The target is the GOLD domain of Erp1, a protein from Saccharomyces cerevisiae. Its site is built mostly of β-strands, one of which pairs with the first strand of a 68-residue minibinder.

Target sequence: RKCFHKELSKGTLFQATYKAQIYDDQLQNYRDAGAQDFGVLIDIEETFDDNHLVVHQKGSASGDLTFLASDSGEHKICIQPEAGGWLIKAKTKIDVEFQV

Starting binder: GERITIDSKIYSFERDGVEYMVTAEPVDDDIVDLTFEITDENGRTKYALARARADELSEDFFLDILNN

Predicted complex (target, then binder):
Amino acid sequence: RKCFHKELSKGTLFQATYKAQIYDDQLQNYRDAGAQDFGVLIDIEETFDDNHLVVHQKGSASGDLTFLASDSGEHKICIQPEAGGWLIKAKTKIDVEFQV
Amino acid sequence: GERITIDSKIYSFERDGVEYMVTAEPVDDDIVDLTFEITDENGRTKYALARARADELSEDFFLDILNN
């Protein structure tokens, strides 16, 4: 789980796209993750409002998120893998691109 | 836009109807931050955090952390 903080003004649009990959031992390289591997969970909390959870998005291995800030203040954005299948042990990579 | 990459090693297993997913994120050459996602038989999920040595990771080690 990796978290970062963004100061967002009311009415600011936060946009993110993400893609998960899983290391394939046969390929000796990363491949795109599928639904049988794992999904991506994105949480956004308003830290100024007792860490109020405003986004709890459970997605597939790739996707996007659009969030409109309803109040001005610091937001904590956390991204983590989420179990989506019979994954026993794997090296994973989640690439996220975002803009405000 | 800004870009970040999250490199993790995932371990998942089930014990007595409880599902565990553990993500290990490197902090140092020898140290990882662990995030535990624990889903009980009713589908309720809780989280726990730990820091451990990368060479100690195993299913038994994870269960020992969570039970102690």

No experiment stands behind these structures or binding outcomes; all are computed predictions. Each step mutates the best binder so far, called the reference, and is judged against it.

## Step 1: Y47S

Problem: Binder Y47, on strand 4, only grazes target L41 and Q80. What does Y47S do to the interaction?

Solution: Nothing notable; the predicted interaction holds, and the reference stays. Serine makes no lasting target contact, which suggests the ring contributes little.

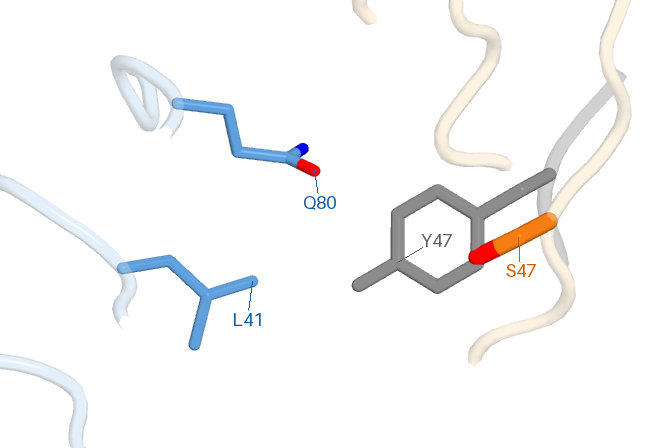
Y47S near target L41 and Q80, with the old side chain gray, the new one orange and target residues blue. These views use one predicted model apiece and draw its polar contacts as dashes; some don't hold up in repeat predictions, and the text doesn't count them.

## Step 2: G1P/K9E/I10L

Problem: Binder G1 brushes target residues 97–99, K9 rests on target K91, and I10 sits against target F38, P81, L87 and T92. Would G1P/K9E/I10L tighten or loosen the grip?

Solution: Tighten it, by prediction, giving a new reference. P1 meets target E97, while L10 contacts target P81, A83 and L87. E9 stays on target K91, where replacing a like charge with an opposite one may help, though no mutation is tested alone here.

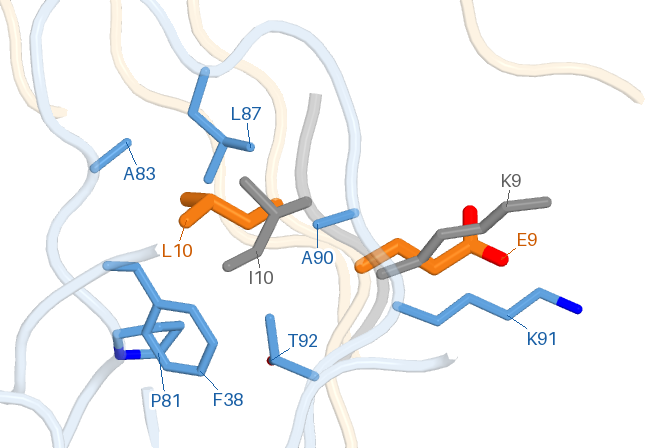
I10L and K9E with target F38, P81, A83, L87 and K91.

## Step 3: P1L/I4L/I6Y

Problem: Binder P1 touches target E97; I4 lies on target F4, V96 and F98; I6 meets target K2, I79 and I94. Is P1L/I4L/I6Y beneficial for engagement?

Solution: No, it is predicted to be inconsequential and is not kept. L1 shifts to target Q99, L4 trades target F98 for K2, and Y6 adds a hydrogen bond to target R1's backbone. Strand pairing survives, perhaps explaining the tolerance.

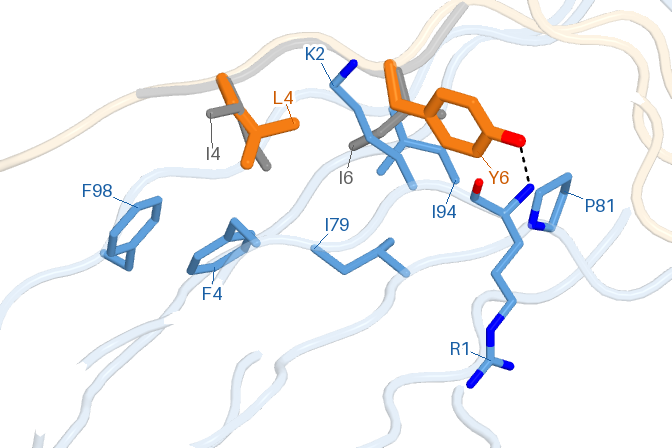
I6Y and I4L with target R1, K2, F4, I79, I94 and F98.

## Step 4: L10D

Problem: Binder L10 nestles against target P81, A83 and L87, its backbone paired with target A90. What does L10D do to the interaction?

Solution: It loosens the predicted interaction drastically, so leucine stays. The binder can no longer be placed reliably on the target. The likely cause is the cost of stripping water from a charged group in a hydrophobic patch.

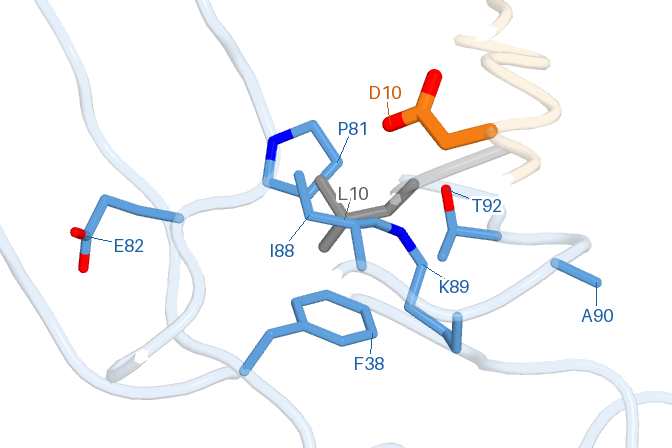
L10D with target F38, P81, A90 and T92.

## Step 5: T35E

Problem: Binder T35, on strand 3, leans on target R1. Would T35E tighten or loosen the grip?

Solution: Probably loosen it, according to the prediction, and the reference stands. E35 hydrogen-bonds to target Q80 instead of touching the arginine, and binder M21 loses contact with target E82. The new bond may not repay the lost packing.

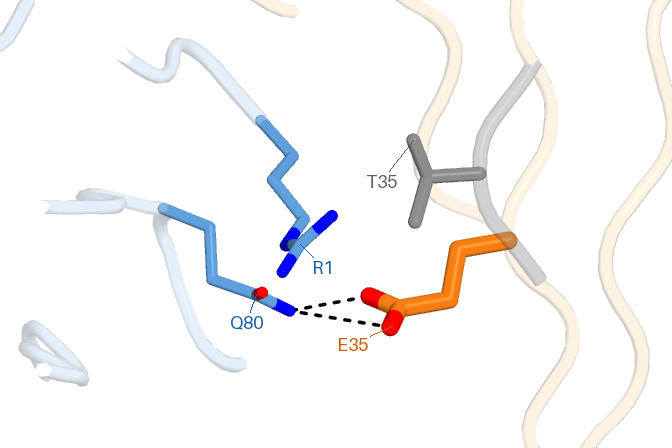
T35E with target R1 and Q80.

## Step 6: D7E/M21Q

Problem: Binder D7 scarcely reaches target Y30, T92 and K93, while M21, on strand 2, lies against target E82 and A83. Is D7E/M21Q beneficial for engagement?

Solution: Yes, predicted binding improves, and both mutations join the reference. The longer E7 settles against target K93, a plausible charge match. Q21 keeps methionine's contacts and adds a hydrogen bond to target A83's backbone. Either or both could be responsible.

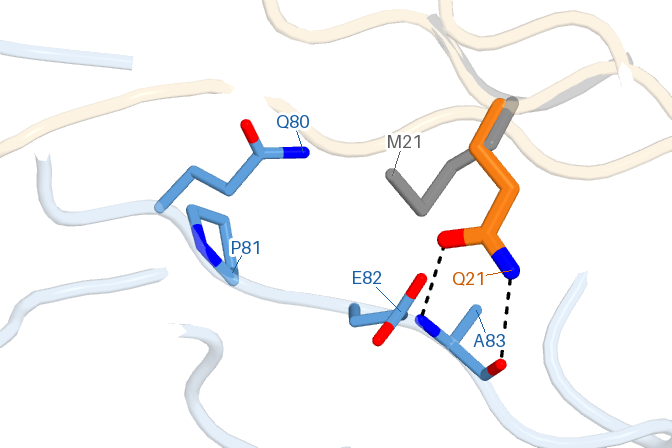
M21Q with target Q80, P81, E82 and A83.

## Step 7: P1Y/Q21W

Problem: Binder P1 rests on target E97, and Q21 touches target E82 and A83, hydrogen-bonding to the latter. What does P1Y/Q21W do to the interaction?

Solution: It greatly weakens the modelled interaction and is dropped. Y1 spreads over target E97, F98 and Q99, while binder I4 loses its F98 contact. W21 reaches target A83, G85 and L87 but forfeits the hydrogen bond. Either bulky ring may disturb the fit.

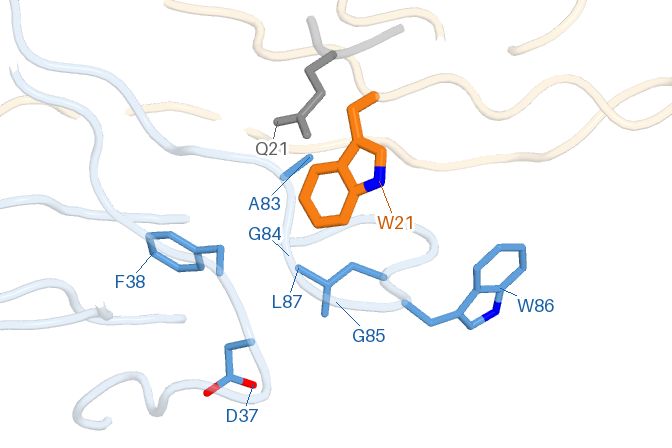
Q21W with target A83, G84, G85, W86 and L87.

## Step 8: E25D

Problem: Binder E25, on strand 2, touches target R1 and hydrogen-bonds to its backbone. Would E25D tighten or loosen the grip?

Solution: The computed grip tightens, making this the reference. D25 keeps those contacts and adds target K2, while binder S8 gains packing against target P81. The shorter acid may sit more neatly beside the two basic residues.

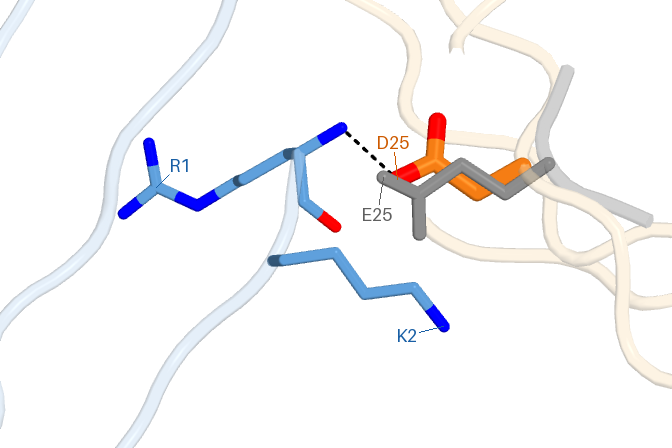
E25D with target R1 and K2.

## Step 9: D25W/P26Y

Problem: Binder D25 engages target R1 and K2, and P26 just skims that lysine. Can D25W/P26Y be regarded as beneficial?

Solution: No, it is predicted to be highly detrimental and is discarded. W25 covers target R1, K2, Q80 and P81 without the hydrogen bond, and Y26 finds no stable partner. Binder L10 loses target F38 and P81. Lost charge, added bulk or removal of the proline could each contribute.

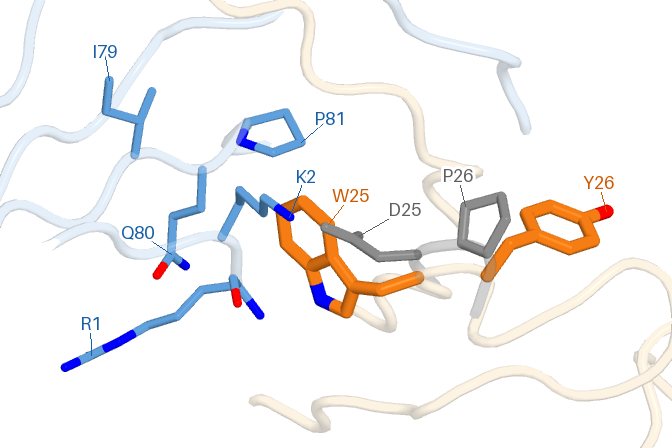
D25W and P26Y with target R1, K2, Q80 and P81.

## Step 10: E2Q/L10D/D25Q

Problem: Binder E2 forms a salt bridge with target K6 and pairs with target F98. L10 contacts target F38, P81, A83 and L87, and D25 meets target R1 and K2. What does E2Q/L10D/D25Q do to the interaction?

Solution: It loosens the predicted interaction severely, leaving the reference unchanged. No dependable bound arrangement emerges. L10D alone does the same in step 4, so it probably suffices, and the glutamines cannot be judged.

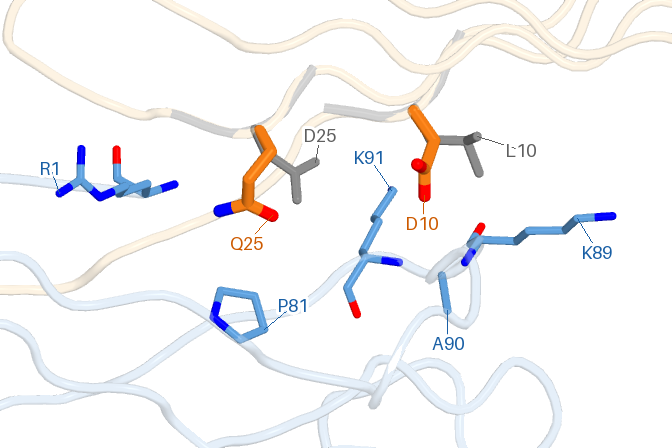
L10D and D25Q, with the old binder overlaid on the new pose, near target R1, P81, K89, A90 and K91.

## Step 11: P1G

Problem: Binder P1 sits against target E97 at the tip of the chain. Would P1G tighten or loosen the grip?

Solution: Likely neither; predicted binding is about the same, and proline stays. Glycine hardly touches the target, suggesting that the proline contact is dispensable and that step 2 owes more to K9E, I10L or both.

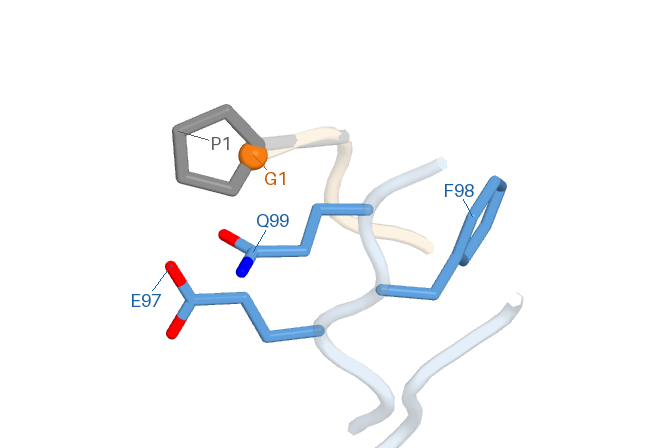
P1G with target E97, F98 and Q99.

## Step 12: Y11F

Problem: Binder Y11, on strand 1, lies along target K89. Is Y11F beneficial for engagement?

Solution: Yes, slightly, in the prediction, and it enters the reference. F11 rests on the same lysine, so the hydroxyl seems unnecessary. The contacts do not explain the small gain.

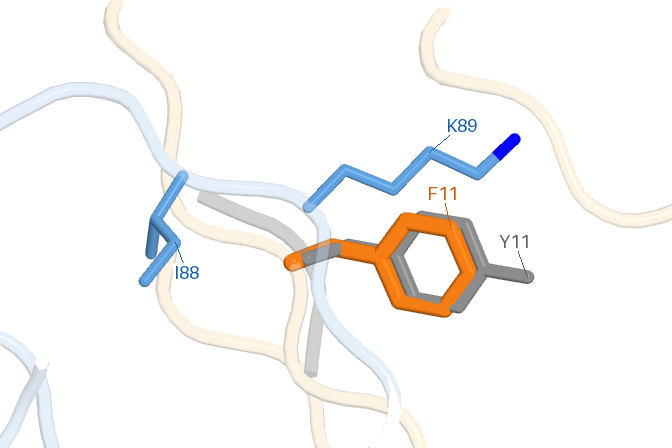
Y11F with target I88 and K89.

## Step 13: S12A/T23V/L49T

Problem: Binder S12 hydrogen-bonds to target W86's backbone and pairs with target I88. T23 bonds to target R1's backbone and touches target P81, while L49, on strand 4, has no persistent target contact. What does S12A/T23V/L49T do to the interaction?

Solution: It tightens the predicted interaction and becomes the reference. Both hydroxyl bonds vanish, but A12 keeps its backbone pairing, V23 stays on target P81, and binder I6 gains contact with target R1. T49 remains off the interface. Valine may suit the nonpolar proline better, although the three effects cannot be separated.

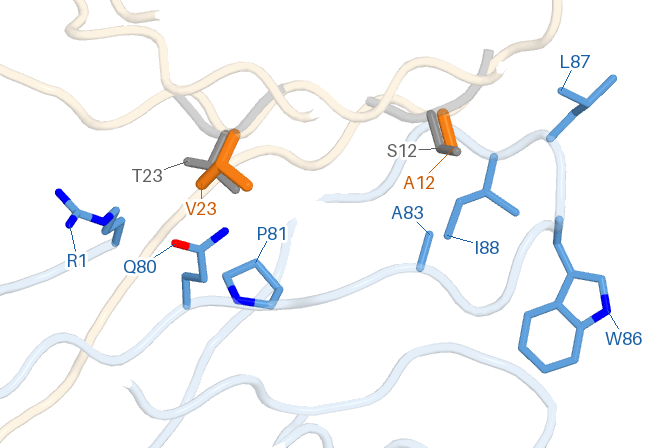
S12A and T23V with target R1, P81, W86 and I88.

## Step 14: Q21L

Problem: Binder Q21 lies against target E82 and A83 and bonds to the alanine's backbone. Would Q21L tighten or loosen the grip?

Solution: Loosen it, the prediction says, so glutamine stays. L21 touches the same residues, but its side chain cannot hydrogen-bond, and binder L10 loses target A83. Methionine and tryptophan also lack that bond here, supporting the inference that the amide matters.

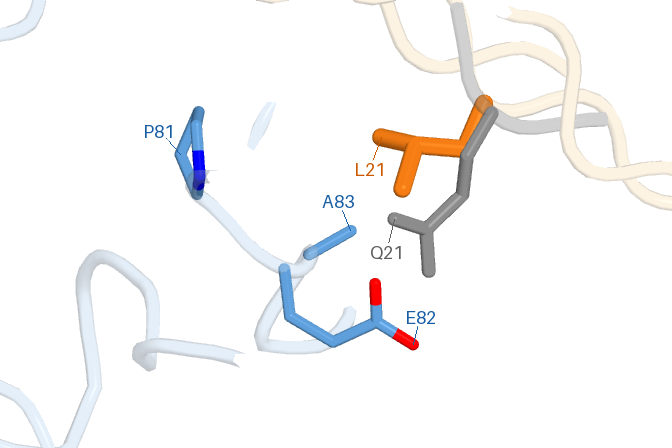
Q21L with target P81, E82 and A83.

## What this target wants

The best design carries G1P/D7E/K9E/I10L/Y11F/S12A/M21Q/T23V/E25D/L49T and is predicted to bind far better than the start, with a confidently modelled interface.

Final binder: PERITIESELFAFERDGVEYQVVADPVDDDIVDLTFEITDENGRTKYATARARADELSEDFFLDILNN

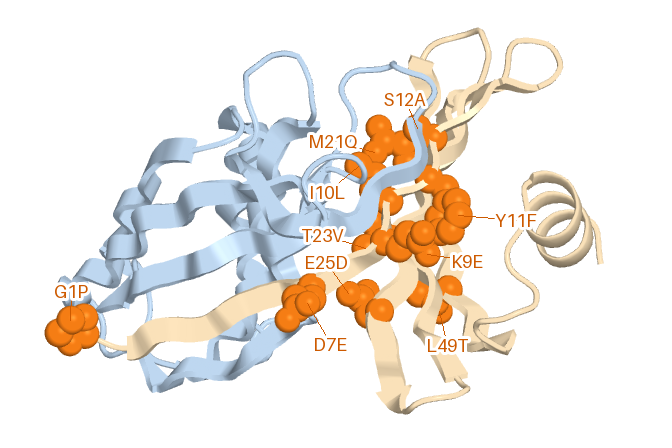
The final complex, with the target pale blue, the binder pale orange and side chains that differ from the start as orange spheres.

The predictions favor a binder strand whose even positions, 2 through 12, pair backbone to backbone with target F98, V96, I94, T92, A90 and I88. Hydrophobic side chains suit binder positions 4 and 6, with some freedom of shape, and position 10, where leucine meets target F38, P81 and A83. Complementary charges line this strand: binder E2, R3, E7 and E9 meet target K6, E97, K93 and K89, respectively. Binder F11 also lies on that last lysine.

On the binder's second strand, they favor glutamine at 21 for target A83's backbone, a compact residue such as valine at 23 against target P81, and aspartate at 25 beside target R1. Binder positions 1 and 47 tolerate smaller residues.

The clearest predicted liability is aspartate at binder position 10. Leucine at 21 and probably glutamate at 35 are also best avoided, as are the bulky aromatic pairs at 1/21 and 25/26, which reach new target residues yet sharply weaken predicted binding.